# Nanobody variants against a DUF488 domain-containing protein

The target is a DUF488 domain-containing protein. Its binding site combines a loop bearing arginine and hydrophobic side chains with nearby helices rich in lysine and arginine.

Target sequence: MSEIRIKRVYDAPAGDDGYRVLVDRLWPRGISKERAVLDDWWKDIAPSPELRKWFGHEPERFAEFAEKYRAELSTGTAAPARMRDAAAHLGAGENVTLLYGAKDPKFNQAYVLRDWMGANMTKA

Starting nanobody: EVQLVESGGGLVQPGRSLTLSCAASGFTVDDYNMGWYRQAPGKQRELVAAIDDTGPSYADSVKGRFTISRDNAKNSIYLQMNSLRPEDTALYYCAADYGDDPEGYWGQGTQVTVSS

Modelled complex:
């Protein structure tokens, strides 16, 4: 069954990654486009610059960061198109892998995005 | 093709100012953490200033004297260097923020010499 996954952009591509999409606003440090092997770059779904600056990678702020980011996803204009893109690939039997640069495997925006997308696809 | 071209270096007296420019092609500066690095003879390359979509940051040694800026329309970044000191003498590089990664994009460098 196809699913939405998250993966560090620095980890080696795998055959079952499916549709590989970067969800950072800025290009990740220390990796070339050839090594990243992206299918797409969803810059517009990343947290706003203001939210990223406020968060500052402070773990104690993560819960509030996640709530604010979900609000941006729910009220912004970028998420509907990206949800349609993901649904098309999942419907064709292809996994969707959200790629991110952050070192923390849980306290990062891709983790929040995957859960938000999963919750909002089942509501539709 | 990716290219970074620095300009604006030169010989100046202590206390004077210079503006460095870096024109980029082959990528959009707004998508990257851009930076100015410098390397003095016999020293390791060091980050001087960086800028991304959240704003600028600076090494402690240049805070209050140097200002990095970005002009997206010209796909360029700049370094305004005020109150220059002999210690600022170095080869200055513009870079897309690949750091020390050999796959990073770097310019050829522009020499700044601060001497009486």
């Amino acid at each position: 069954m196809s699913e939405i996954r998250i993966k560090r952009v620095y980890d080696a591509p795998a055959g079952d990654d499916g549709y590989r999409v970067l969800v950072d606003r800025l290009w990740p440090r220390g990796i070339s486009k050839e090594r990243a092997v992206l299918d797409d770059w969803w810059k517009d779904i990343a947290p706003s610059p203001e939210l990223r600056k406020w968060f500052g990678h402070e773990p104690e702020r993560f819960a509030e960061f996640a709530e604010k980011y979900r609000a941006e996803l729910s009220t912004g204009t970028a998420a509907p198109a990206r949800m349609r893109d993901a649904a098309a690939h999942l419907g064709a039997g292809e996994n969707v892998t959200l790629l991110y640069g952050a070192k923390d495997p849980k306290f990062n925006q891709a983790y929040v995005l995957r859960d938000w997308m999963g919750a909002n696809m089942t509501k539709a | 093709e990716v290219q970074l071209v620095e300009s604006g270096g030169g010989l100046v007296q202590p206390g004077r100012s210079l503006t460095l420019s870096c024109a980029a092609s082959g990528f959009t500066v707004d998508d990257y953490n851009m930076g100015w690095y410098r390397q003095a003879p016999g020293k390791q390359r060091e980050l001087v200033a960086a800028i991304d979509d959240t704003g600028p940051s600076y090494a402690d040694s240049v805070k209050g004297r140097f200002t990095i800026s970005r002009d997206n329309a010209k796909n360029s970044i700049y370094l305004q260097m005020n109150s220059l000191r002999p210690e600022d003498t170095a080869l200055y590089y513009c870079a897309a923020d690949y750091g020390d990664d050999p796959e990073g994009y770097w310019g050829q460098g522009t020499q700044v010499t601060v001497s009486s």

All structures and binding effects described here are predicted by computation, not measured in the laboratory. Residues are numbered sequentially along each chain, without an antibody numbering scheme.

The 116-residue binder engages through all three complementarity-determining regions (CDRs). CDR1 meets target Trp27, Trp41 and Lys43; CDR2 meets target Leu26, Pro49, Arg52 and Lys53; and CDR3 follows the target from Trp27 to Arg35. Mutations are always in the binder, and each variant is built on and compared with the baseline, the best design so far.

## CDR3 and CDR2 at the target's loop and helix

D97Q, in CDR3, is predicted to stabilize the complex and becomes the baseline. Binder Asp97 forms a salt bridge with target Arg29, whereas Gln97 hydrogen-bonds to the backbone of target Trp27. Binder Asp101 and Glu103 gain contacts with target Arg29 and Gly30, respectively. A neutral amide may suit this spot because it costs less to desolvate than a carboxylate.

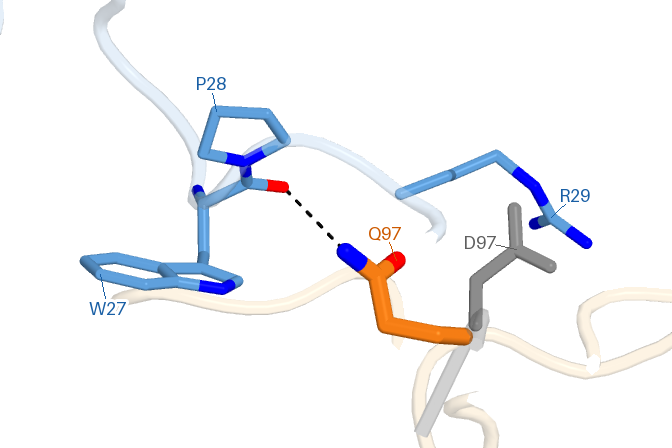
D97Q beside target Trp27, Pro28 and Arg29, with the old side chain gray, the new one orange and target residues blue. These views use one predicted model apiece and draw its polar contacts as dashes; the discussion ignores those that don't recur across predictions.

T54W, in CDR2, scores far below the baseline. Binder Thr54 rests against target Pro49 and Lys53, but with tryptophan the nanobody cannot be placed reliably. The indole is probably too bulky for this helix surface.

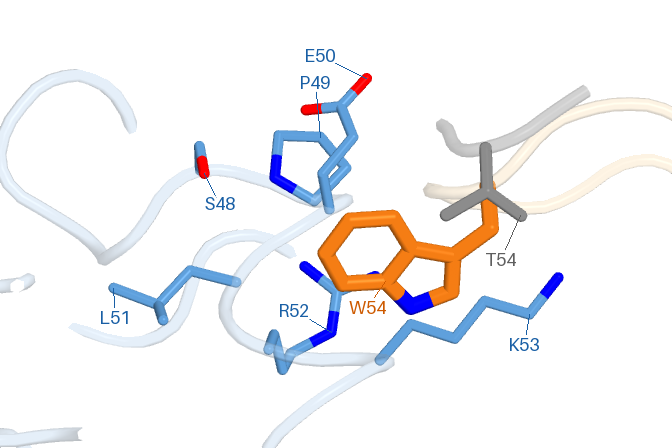
T54W overlaid on the baseline pose, near target Pro49, Arg52 and Lys53.

Y32F/D53W/Q97L/D100W is a much poorer predicted binder, with no dependable binding geometry. It removes the salt bridges from binder Asp53 to target Arg25 and Arg52, the hydrogen bond from binder Gln97, and the hydroxyl of binder Tyr32, whose side chain adjoins target Trp27. Binder Asp100 has no steady contact to lose. Lost polar interactions are a plausible cause, but no single mutation can be blamed.

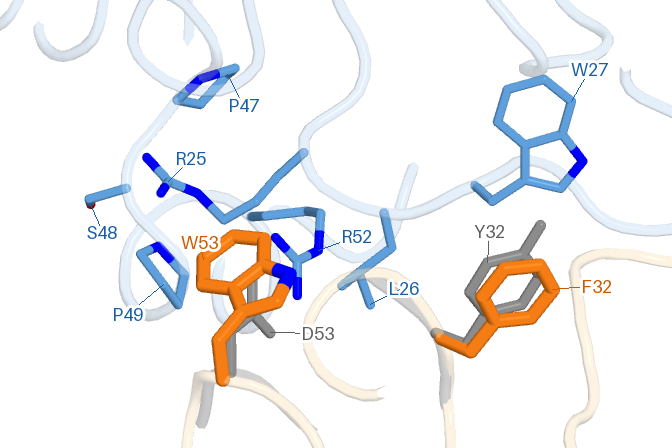
D53W and Y32F overlaid on the baseline pose, near target Arg25, Trp27 and Arg52.

Q97F is expected to reduce affinity sharply. A phenyl ring cannot reproduce the glutamine's hydrogen bond to target Trp27, and the binder's placement becomes uncertain. Both added bulk and lost polarity may contribute.

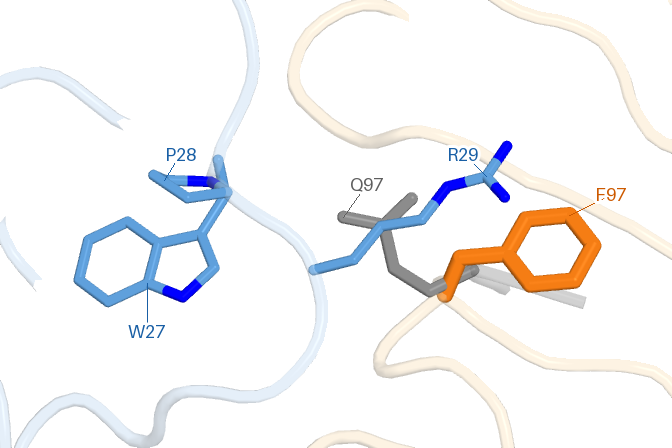
Q97F beside target Trp27, Pro28 and Arg29.

## CDR1 and CDR3 around target Trp27 and Arg29

D31L makes the nanobody far less likely to bind, by the model. In CDR1, Asp31 pairs with target Lys43, lies against target Trp41 and shares a backbone hydrogen bond with target Trp27. Leucine yields no well-defined complex, suggesting that the charge helps anchor this loop.

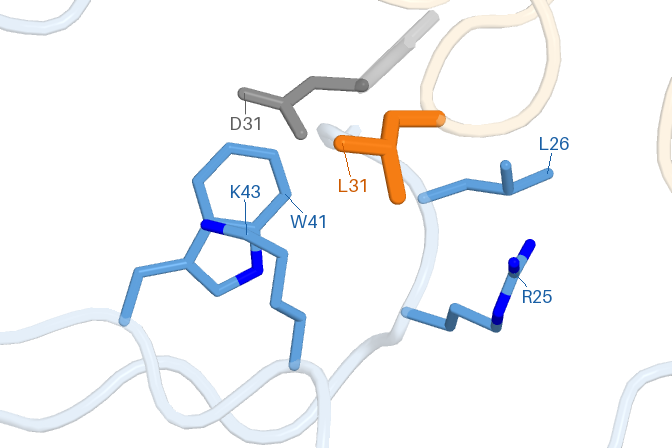
D31L among target Arg25, Leu26, Trp41 and Lys43.

D101Y is predicted to destabilize the complex severely. Binder Asp101 forms a salt bridge with target Arg29 and a hydrogen bond to the backbone of target Gly30, while tyrosine finds no lasting partner. Binder Thr54 and Glu103 also lose contacts, so the disturbance appears to spread beyond CDR3.

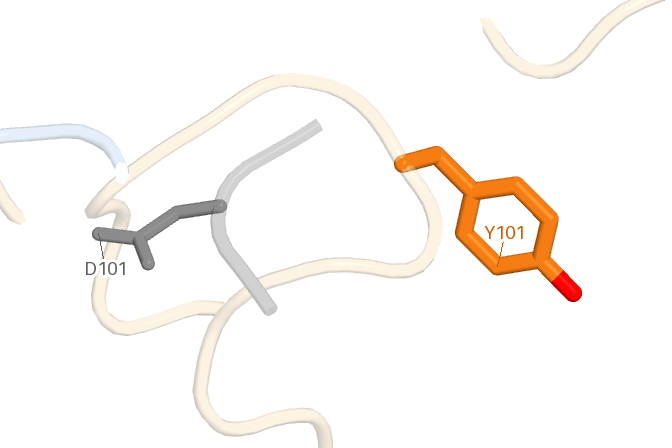
D101Y with the baseline binder overlaid on the new pose and no target residue close enough to draw.

N33R, in CDR1, scores above the baseline and is carried forward. Binder Asn33 only grazes target Leu26, and arginine brings a positive charge close to target Arg29, which would ordinarily be unfavorable. Binder Thr54 gains a backbone hydrogen bond to target Lys53, while binder Asp53 and Asp101 lose some packing. These contacts do not clearly explain the gain.

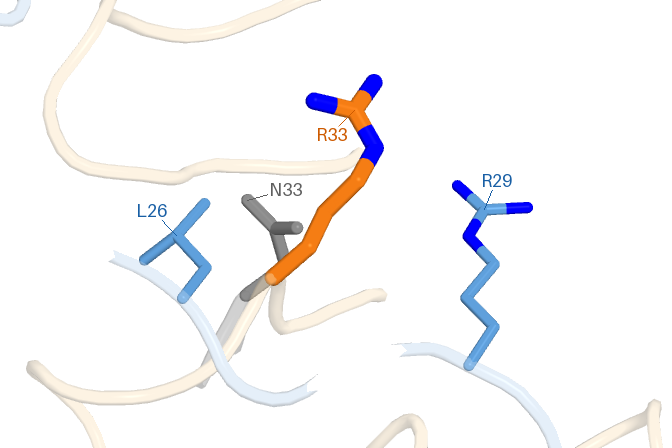
N33R near target Leu26 and Arg29.

## CDR2 and CDR1 near target Arg52 and Arg25

With T54D, the design is a far poorer predicted binder. Aspartate gains a salt bridge to target Arg52 but gives up threonine's contacts with target Pro49 and Lys53. Among other rearrangements, binder Asp31 loses a salt bridge to target Arg25. Packing on this helix seems more valuable than another charge pair.

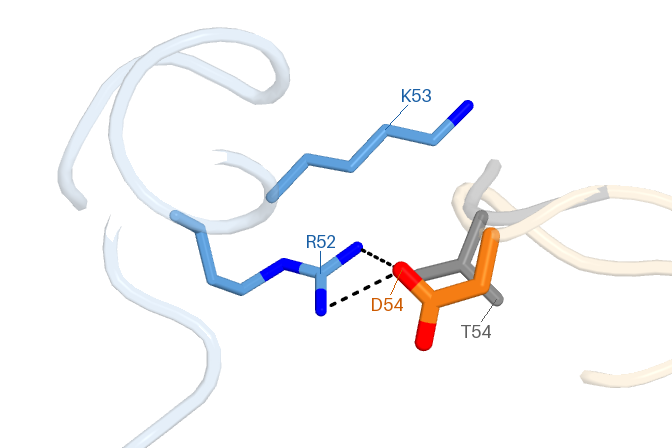
T54D near target Arg52 and Lys53, with the baseline binder overlaid on the new pose.

D30W is expected to reduce affinity. The salt bridge from CDR1 Asp30 to target Arg25 gives way to glancing contact with target Arg25 and Leu26. New packing of binder Gln97 against target Trp27 apparently does not compensate.

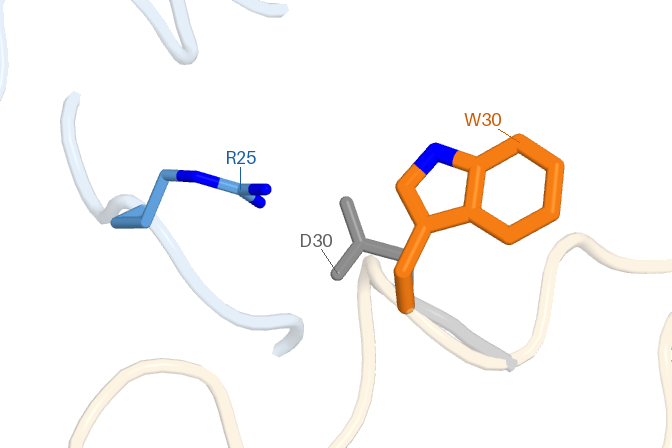
D30W beside target Arg25.

## Packing against target Leu26 and Trp27

Y32I/D52S/Y98K/D100F scores far below the baseline and leaves the binding mode unresolved. Binder Tyr32 and Tyr98 both lie against target Trp27, binder Asp52 touches target Leu26, and binder Asp100 skims target Gly30 and Ile31. Removing both aromatic partners of the tryptophan may matter, although the mutations' effects cannot be separated.

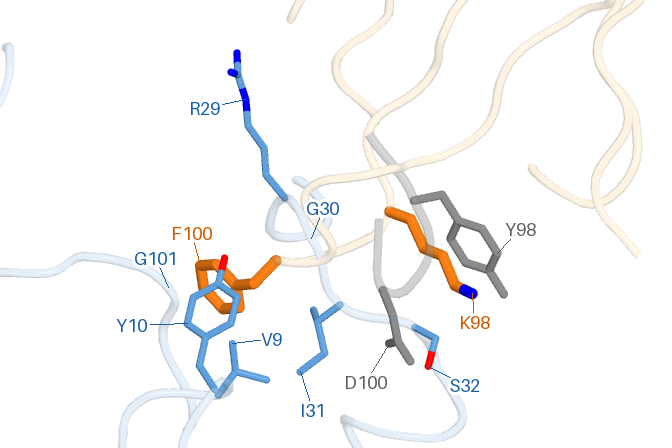
D100F and Y98K overlaid on the baseline pose, near target Arg29, Gly30, Ile31 and Ser32.

By the model, D52F is much less likely to bind. Although binder Asp52 contacts the hydrophobic target Leu26, phenylalanine produces no reliable arrangement. The ring may not fit, or the acid may be useful near target Arg52.

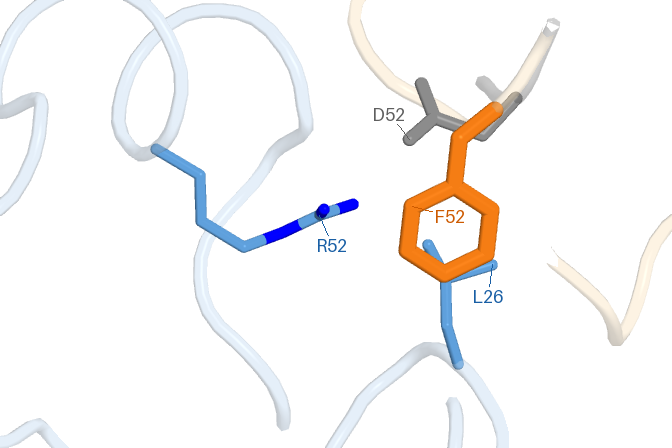
D52F overlaid on the baseline pose, near target Leu26 and Arg52.

## The CDR2 tip at target Pro49

T54V/G55I/Q97D/G104A is predicted to destabilize the complex greatly. Binder Val54 keeps contact with target Pro49 but loses the hydrogen bond to target Lys53, which binder Ile55 now touches. Binder Asp97 restores the salt bridge to target Arg29, and binder position 104 remains without steady contact. Binder Arg33 also approaches target Arg52, a possible source of repulsion.

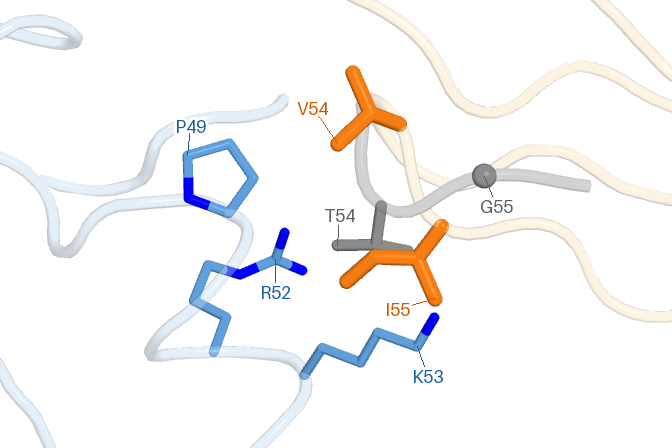
T54V and G55I beside target Pro49, Arg52 and Lys53.

G55I alone scores far below the baseline. Binder Gly55 has no steady contact, and isoleucine adds one with target Pro49. However, the nanobody shifts, and despite new contacts from CDR2, binder Asp31 loses its salt bridge to target Arg25 and its packing against target Lys43. Glycine may permit a loop shape that a branched residue cannot adopt.

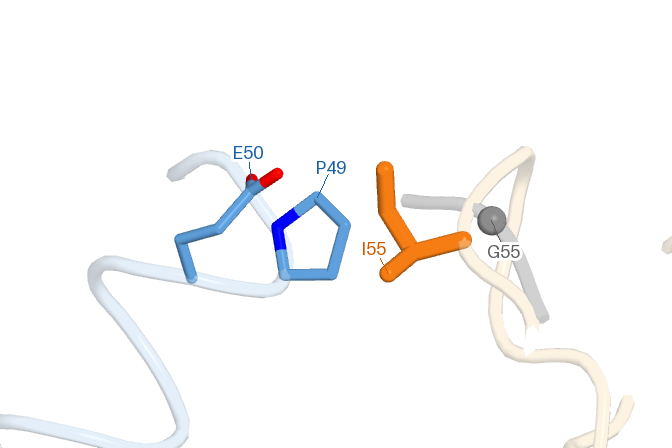
G55I near target Pro49 and Glu50, with the baseline binder overlaid on the new pose.

A large reduction in affinity is expected for T54K. Lysine retains none of threonine's contacts with the helix, and binder Asp53 loses its salt bridge to target Arg25. Repulsion from target Arg52 and Lys53 is a likely contributor.

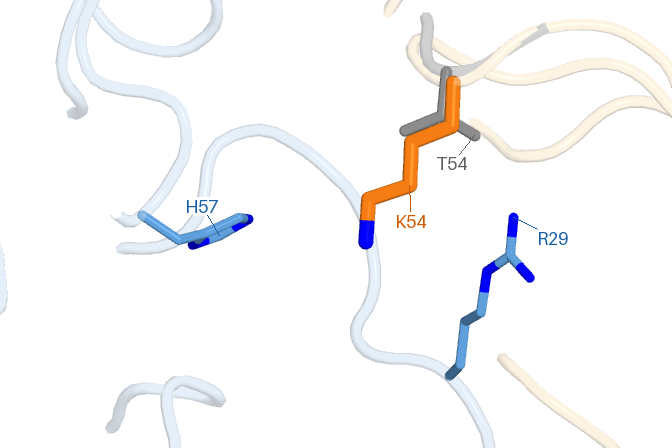
T54K with target Arg29 and His57, and the baseline binder overlaid on the new pose.

## The three CDRs across loop and helix

R33E/T54I/Y98I/G99S is a better predicted binder and becomes the baseline. Binder Glu33 replaces a like-charge approach to target Arg29 with a salt bridge, and binder Ile54 spreads across target Pro49, Arg52 and Lys53. Binder Ser99 makes a backbone-to-backbone hydrogen bond with target Ile31, which glycine only brushes. Binder Ile98 retains just light contact with target Trp27. The gains seem to outweigh that loss, but credit belongs to the set.

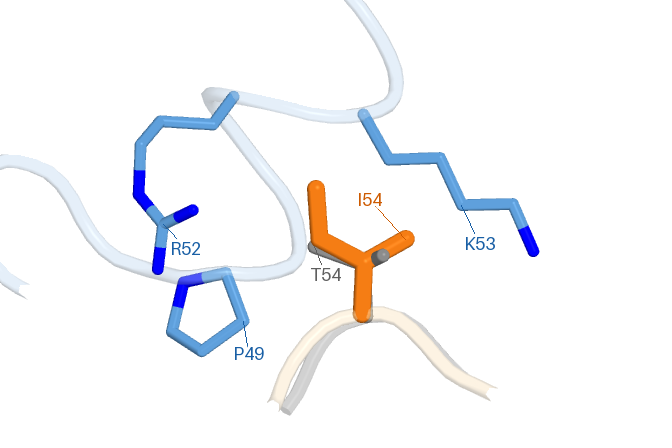
T54I against target Pro49, Arg52 and Lys53.

Q97D scores far below this baseline. Both side chains lie against target Arg29, and aspartate adds a salt bridge, so the contacts alone do not explain the result. It agrees with the earlier D97Q comparison and may reflect the cost of partly burying a charge among the binder's other acids.

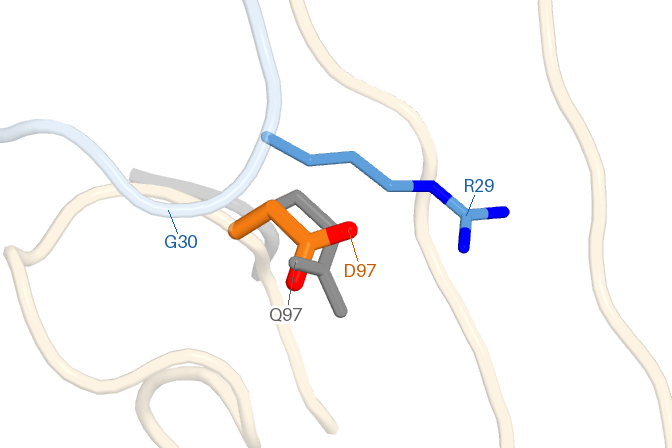
Q97D beside target Arg29 and Gly30.

E33D/I54Y/Q97W/S99Q is far less likely to bind, by the model, and no convincing complex emerges. It shortens the acid that reaches target Arg29 and enlarges the residue bonded to target Ile31. It also puts aromatic rings at binder positions 54 and 97, where T54W and Q97F suggest that bulk is poorly tolerated.

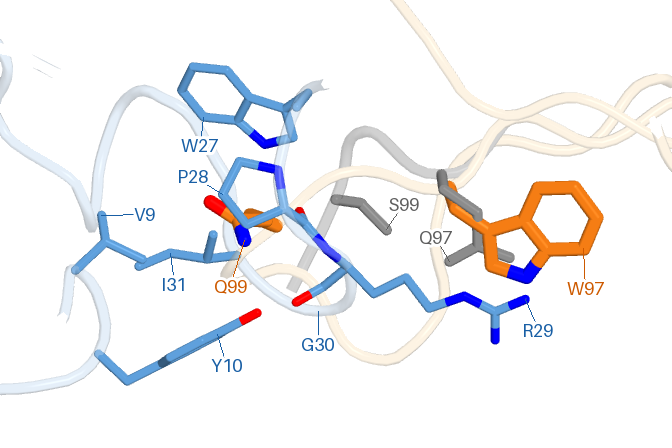
S99Q and Q97W overlaid on the baseline pose, near target Trp27, Arg29 and Ile31.

## The whole interface

The best design is the R33E/T54I/Y98I/G99S variant, which retains Gln97. It differs from the start by N33E/T54I/D97Q/Y98I/G99S and is a far better predicted binder, with a confidently modelled interface.

Final nanobody: EVQLVESGGGLVQPGRSLTLSCAASGFTVDDYEMGWYRQAPGKQRELVAAIDDIGPSYADSVKGRFTISRDNAKNSIYLQMNSLRPEDTALYYCAAQISDDPEGYWGQGTQVTVSS

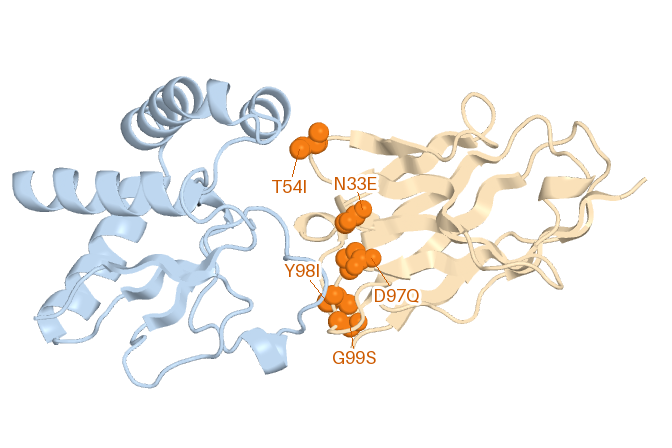
The final complex, with the target pale blue, the binder pale orange and side chains that differ from the start as orange spheres.

The predictions favor precisely placed acids against this basic site. Binder Asp30, Asp31 and Asp53 surround target Arg25, with the latter two also reaching target Lys43 and Arg52, respectively. Binder Glu33 pairs with target Arg29, and binder Asp100 with target Arg35. Single mutations support keeping aspartate at binder positions 30, 31, 52 and 101. The charge preference at binder position 33 is less certain, since arginine also scores above asparagine.

Between these charges, the favored design sets binder Tyr32 against target Trp27 and Trp41, and bonds the backbones of binder residues 31 and 99 to the target loop. The predictions prefer neutral glutamine at binder position 97, glycine at 55, and a compact, beta-branched residue such as threonine or isoleucine at 54. They disfavor aromatic rings at 52, 54 and 97, either charge at 54, and aspartate at 97, even though it forms a salt bridge.